The target is the flagellar protein FliJ, from Pseudomonadota.

Target sequence: MHVDADNRVLNEDAHARQCALLQTINQRNFGYFEQELLKKLGLEQEIKSIDVEIKDVRRLAATSPTLEGKLSWQKKQRELEARRGKLRRDLFARQDEVKAQHNDLITQLEGQQQQVEEYTLFTIEWELK

Starting binder: MSLEEILRKAEELAKKEPSLEILIEGHKVMKAYNKVADEAPNLPSAEIIMLSSKLNSRFFDMLMELQ

Co-folded model of the target and the binder:
Amino acid sequence: MHVDADNRVLNEDAHARQCALLQTINQRNFGYFEQELLKKLGLEQEIKSIDVEIKDVRRLAATSPTLEGKLSWQKKQRELEARRGKLRRDLFARQDEVKAQHNDLITQLEGQQQQVEEYTLFTIEWELK
Amino acid sequence: MSLEEILRKAEELAKKEPSLEILIEGHKVMKAYNKVADEAPNLPSAEIIMLSSKLNSRFFDMLMELQ
């Protein structure tokens, strides 16, 4: 029975699979960073656009020749400010979920690294004996 | 450019004060890591993979700190 030789081949194959799994998990971890960065950049761009609109609306309100026009522009300003606030709140409302998903991946990655290290040490000891 | 050189650049970025400019550059560097690792004939060592993961996690934490 060639149990020792079969165990070494199985351990080396398991080590390679675990390293491949480590890299896959790491690439998914990068994906979470990339996705959240792109989302934040898009929100920053939208907020900057809203800030420009608010500036324009303030100017139009200040120069409006009628009270009715001035009040109409001020109402628009409040609507833009509310939209900006909603965008910021929507970002924060999902942060805990994303952090939890990220932490789950880190925990999984650390567990796989420990398993890979155990396979490496076992293989080295076996070859030295 | 080796994976180790790419990750050394990422380490320097990860030590800086969080900002979108730094995170954009960090994303660019880590994307280059993934491209080089994917095109290589062999998997990176476990140590290189874990350093990459640590840096991804640091950039993620820096991003969350901005808001």
């Amino acid at each position: 029975m060639h149990v020792d030789a079969d165990n070494r081949v199985l351990n080396e194959d398991a080590h390679a699979r675990q390293c491949a799994l480590l890299q896959t998990i790491n690439q998914r971890n990068f994906g979470y960073f990339e996705q959240e960065l792109l989302k934040k950049l898009g929100l920053e761009q939208e907020i900057k656009s809203i800030d420009v609109e608010i500036k324009d609306v303030r100017r139009l309100a200040a120069t409006s020749p009628t009270l009715e026009g001035k009040l109409s522009w001020q109402k628009k300003q409040r609507e833009l400010e509310a939209r900006r606030g909603k965008l910021r709140r929507d970002l924060f409302a999902r942060q805990d979920e994303v952090k939890a998903q990220h932490n789950d991946l880190i925990t999984q990655l650390e567990g796989q690294q420990q398993q890979v290290e155990e396979y490496t040490l076992f293989t080295i000891e076996w070859e030295l004996k | 450019m080796s994976l180790e050189e790419i990750l050394r650049k990422a380490e320097e970025l990860a030590k800086k004060e969080p900002s979108l400019e730094i995170l954009i550059e960090g994303h660019k560097v880590m994307k280059a890591y993934n491209k080089v690792a994917d095109e290589a004939p062999n998997l990176p060592s476990a140590e290189i993979i874990m350093l990459s993961s640590k840096l991804n996690s640091r950039f993620f934490d820096m991003l969350m700190e901005l808001q």

Every structure and every shift in binding described here comes from computation, not from measurement.

The first candidate carries A46V, in the binder's third helix, where Ala46 only grazes the target's Leu22 and Val116. It is predicted to bind better. Valine rests against both residues, and its extra methyl groups probably fill a nonpolar gap that alanine leaves open. This candidate becomes the parent sequence.

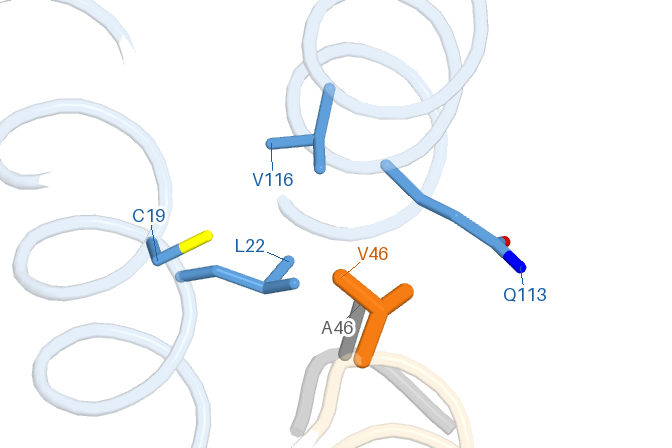
A46V with the target's Cys19, Leu22, Gln113 and Val116, showing the old side chain in gray, the new one in orange and target residues in blue. Dashes in these pictures mark polar contacts in a single prediction; the text counts only contacts that most of the models share.

Next is G26I, in the second helix, where the binder's Gly26 makes only faint contact with the target's Phe33. The change is predicted to be harmful. Isoleucine does reach the ring, but binder Leu20 loses target Lys40, binder Val46 loses target Leu22, and a backbone hydrogen bond between binder Ser53 and target Asn26 disappears. The added bulk may nudge the binder out of place, so the parent keeps its glycine.

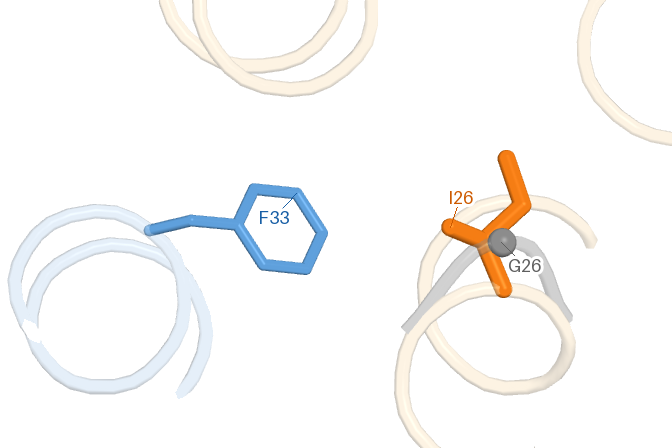
G26I beside the target's Phe33.

Leu66, in the binder's tail, lies against the target's Lys40 and shares a backbone hydrogen bond with it. With L66W, the candidate is inferior by the computed score. Tryptophan keeps both interactions and reaches target Glu44, while binder Leu63 gains a backbone hydrogen bond to Lys40. However, binder Leu20 and Val46 again lose those same partners, and binder Ser57 loses its hydrogen bond to target Asn29. Accommodating the large ring seems to cost more than it returns.

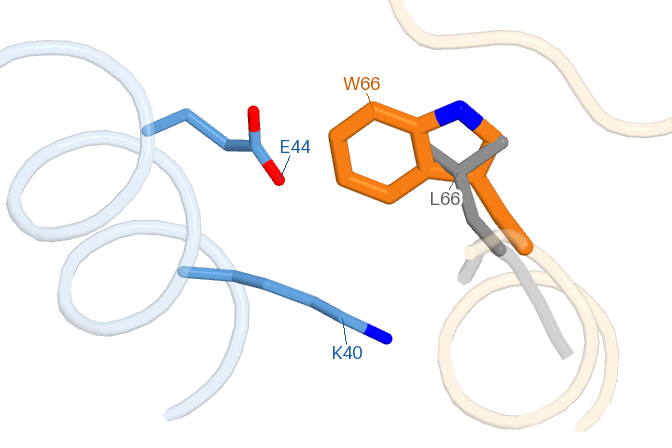
L66W with the target's Lys40 and Glu44.

L63V shortens a side chain in the third helix that sits against the target's Phe33, Glu36, Leu37 and Lys40. This candidate is predicted to bind better. Valine keeps all those partners, and binder Phe60 now also meets target Glu36. Binder Leu20 and Leu23 lose contact with target Lys40 and Phe33, respectively, and a salt bridge from binder Lys31 to target Glu34 goes too. A compact nonpolar group may let this helix settle more snugly, outweighing those losses. The parent sequence is now A46V/L63V.

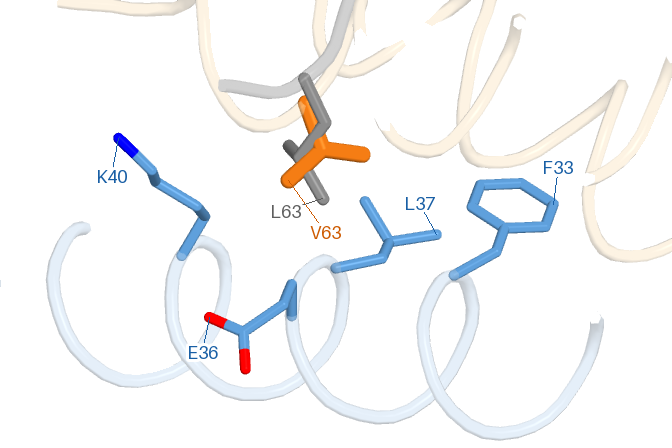
L63V among the target's Phe33, Glu36, Leu37 and Lys40.

The following candidate makes M64S next door, where the binder's Met64 lies along the target's Glu36, Gln95 and Lys99. Predicted binding is far worse. Serine merely brushes Gln95 and Lys99 and no longer reaches Glu36. Although these target residues are polar at their tips, their stems offer hydrocarbon surface, which a long, flexible methionine is probably well suited to cover.

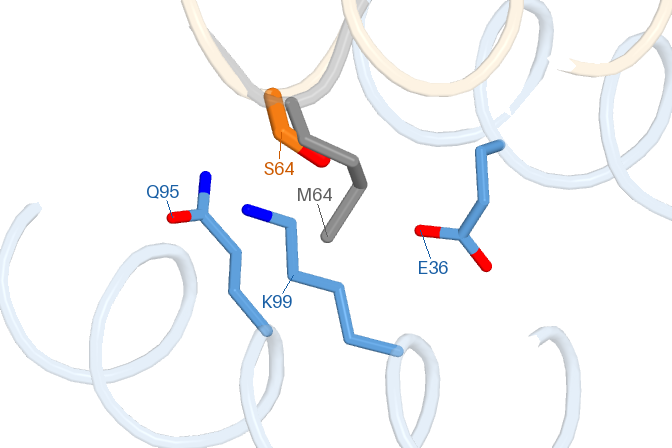
M64S near the target's Glu36, Gln95 and Lys99.

A32E puts a negative charge in the second helix, where the binder's Ala32 has no lasting contact with the target. The change is predicted to be harmless but no help. Glutamate finds no steady partner either, as expected for a position away from the interface, and the parent stays as it is.

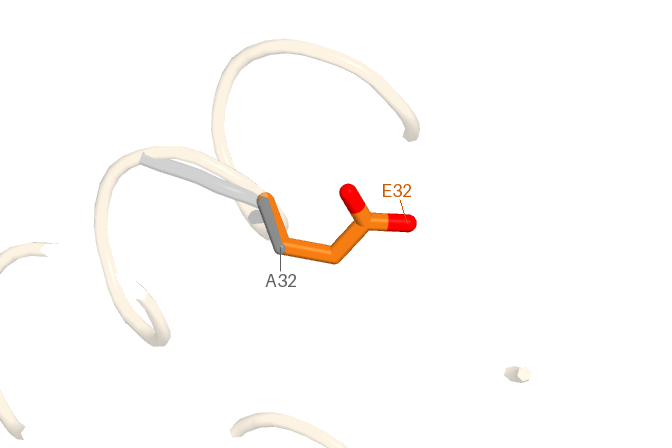
A32E, with no target residue close enough to be drawn.

In the same helix, the binder's Met30 leans on the target's Phe30. The M30L candidate is predicted to bind worse, even though leucine keeps Phe30 and adds target Phe33. The contacts do not explain this, though a branched side chain may fit the rings less comfortably than pliable methionine.

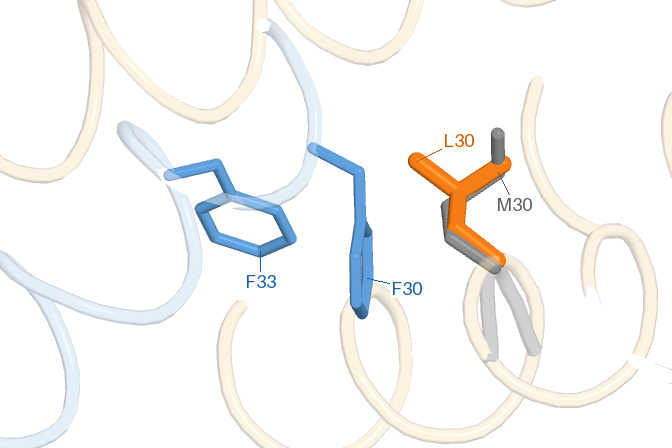
M30L with the target's Phe30 and Phe33.

S57H replaces a serine in the third helix that hydrogen bonds to the target's Asn29. By the computed score, the result is inferior to the parent. Histidine gives up that bond and rests on target His102 and Ile106 instead. The new surface apparently does not make up for a small, well-placed hydroxyl.

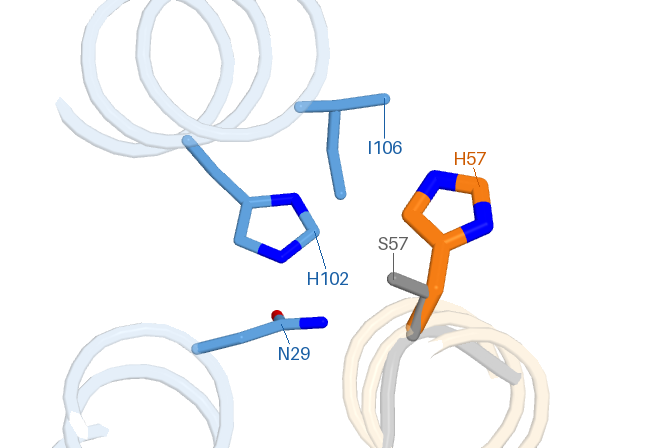
S57H with the target's Asn29, His102 and Ile106.

One turn along, the binder's Phe60 nestles among the target's Tyr32, Phe33, Glu36, Val98, Lys99 and His102. F60W is predicted to be very harmful. Tryptophan touches exactly the same residues, so the identity of its neighbors cannot account for the drop. Most likely the pocket matches a phenyl ring and takes the larger indole only with strain.

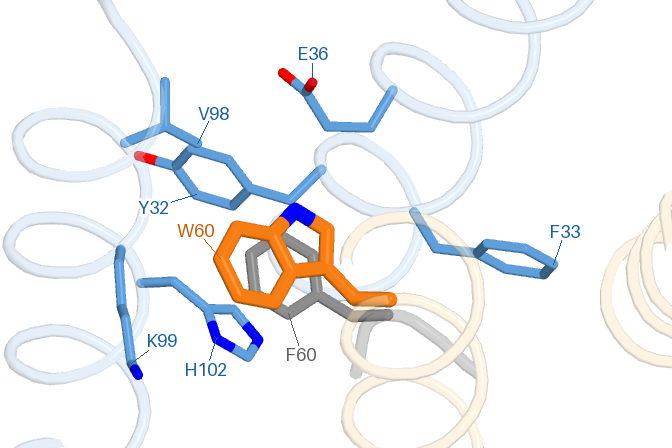
F60W surrounded by the target's Tyr32, Phe33, Glu36, Val98, Lys99 and His102.

V63Q returns to the binder's Val63, which contacts the target's Phe33, Glu36, Leu37 and Lys40. This candidate is predicted to bind far worse. The model cannot place it on the target with confidence, so its contacts are unknown. Taken with leucine and valine, the result suggests that the site favors a small nonpolar group and has little use for a long side chain whose amide needs hydrogen-bonding partners.

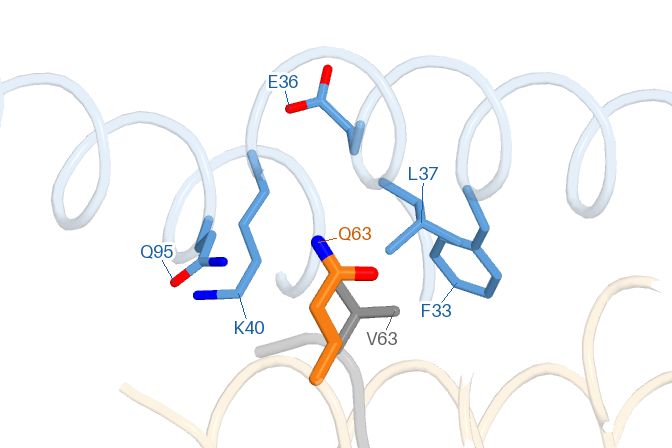
V63Q with the target's Phe33, Glu36, Leu37, Lys40 and Gln95.

Back in the second helix, I24K changes an isoleucine that touches the target's Leu41. The candidate comes out about level with the parent by the computed score and is not carried forward. Lysine still meets Leu41, although binder Phe60 loses contact with target Lys99. Its hydrocarbon stem can probably stand in for isoleucine while the charge stays in water.

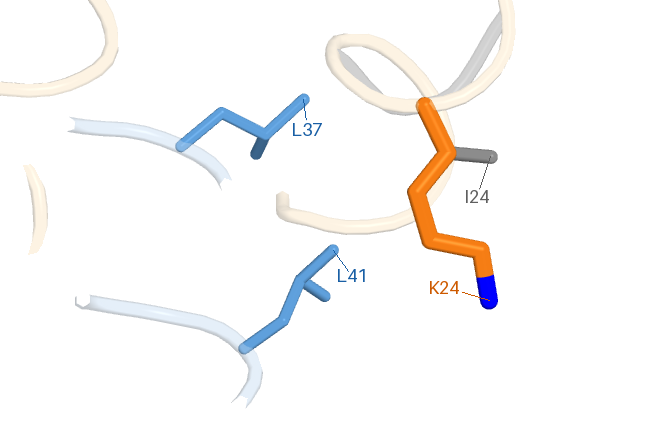
I24K near the target's Leu37 and Leu41.

Further along that helix, A37L enlarges an alanine that just skims the target's Gln23. Predicted binding is essentially unchanged. Leucine makes fuller contact with Gln23, but binder Val46 comes away from target Leu22. The gain and the loss may cancel, and the parent retains alanine.

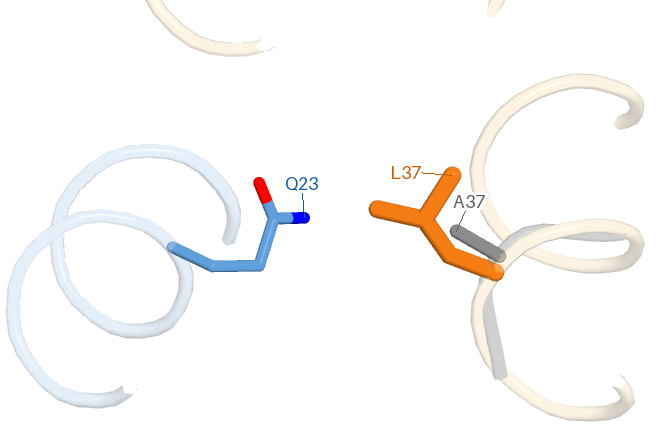
A37L beside the target's Gln23.

The binder's Asn56, in the third helix, hydrogen bonds to the target's Asn26 and lies against its Asn29 and Phe30. Introducing N56D is predicted to be severely harmful, and no reliable bound arrangement emerges. Aspartate is nearly the same shape as asparagine, which points to chemistry as the cause: its side chain cannot donate a hydrogen bond, and it would bring a charge into a sheltered spot beside an aromatic ring.

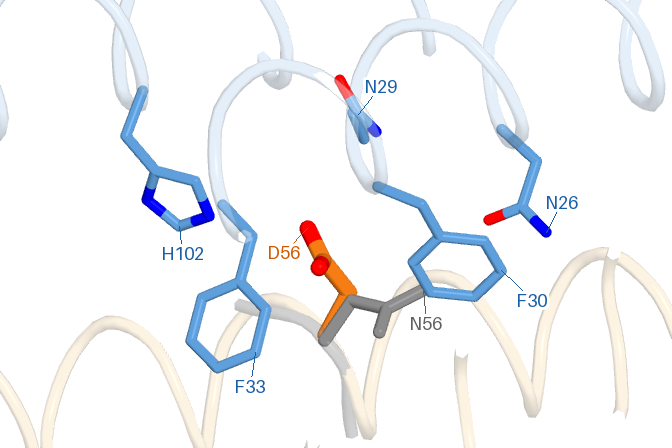
N56D with the target's Asn26, Asn29, Phe30, Phe33 and His102.

I49S alters an isoleucine in the same helix that covers the target's Leu22, Gln23 and Asn26. The candidate is far inferior by the computed score, and its position on the target is uncertain. A small polar serine probably leaves this patch uncovered, removing an anchor at that end of the helix.

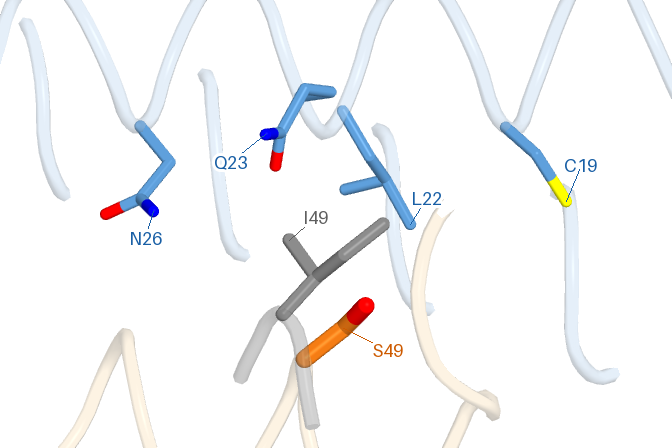
I49S, laid onto the parent's pose, with the target's Cys19, Leu22, Gln23 and Asn26.

S52D changes the binder's Ser52, another hydrogen-bond partner of the target's Asn26. It is predicted to bind about as well as the parent, which stays in place. Aspartate keeps the bond and also presses against Asn26. Nearby, binder Ile49 gains target Cys19 and a backbone hydrogen bond to Asn26, while binder Ser53 loses such a bond. Binder Met50 trades target Leu109 for Val116, and binder Val46 loses target Leu22. Position 52 may be more open to water than position 56, making a charge easier to bear.

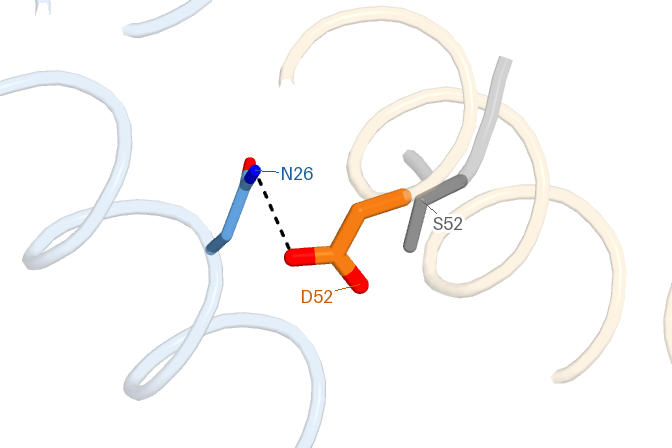
S52D beside the target's Asn26.

In the loop before the third helix, the binder's Leu43 touches the target's Cys19, Ala20 and Gln23. L43Y is predicted to be harmless, with no clear benefit, and is not kept. Tyrosine holds on to Cys19 and Ala20 but lets go of Gln23, which now hydrogen bonds to the binder's Tyr33. This edge of the interface seems roomy enough for either side chain.

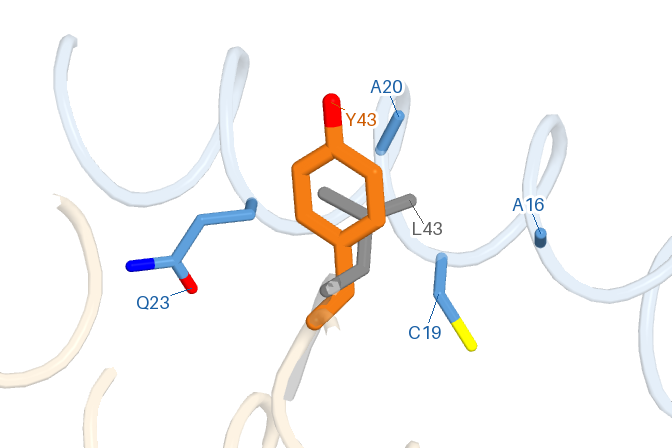
L43Y with the target's Ala16, Cys19, Ala20 and Gln23.

The best design overall is A46V/L63V, which has a confidently modelled interface and is predicted to bind far better than the starting binder.

Final binder: MSLEEILRKAEELAKKEPSLEILIEGHKVMKAYNKVADEAPNLPSVEIIMLSSKLNSRFFDMVMELQ

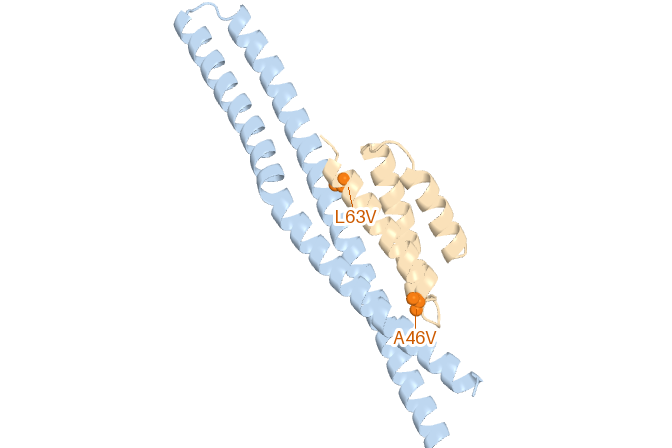
The whole final complex, with the target in pale blue, the binder in pale orange and the side chains that differ from the start as orange spheres.

For this face of FliJ, the predictions favor a third helix with closely fitted side chains. At one end, that means valine at binder position 46 and a substantial nonpolar residue such as isoleucine at 49, both against target Leu22. In the middle, they favor a neutral asparagine at 56 and a small serine at 57, hydrogen bonding to target Asn26 and Asn29. At the other end, they favor phenylalanine at 60 in the pocket by target Tyr32 and Phe33, compact valine at 63, and a long methionine at 64 reaching target Gln95 and Lys99. Met30 in the second helix is best kept against target Phe30, while binder positions 24, 32, 37, 43 and 52 each tolerate the substitution tried.

The predictions argue against extra bulk at binder positions 26, 57, 60 and 66, against shrinking 49 or 64 to serine, and against a polar side chain at 63 or a negative charge at 56. Touching more of the target is not enough: the favored side chains suit their sites in both size and polarity.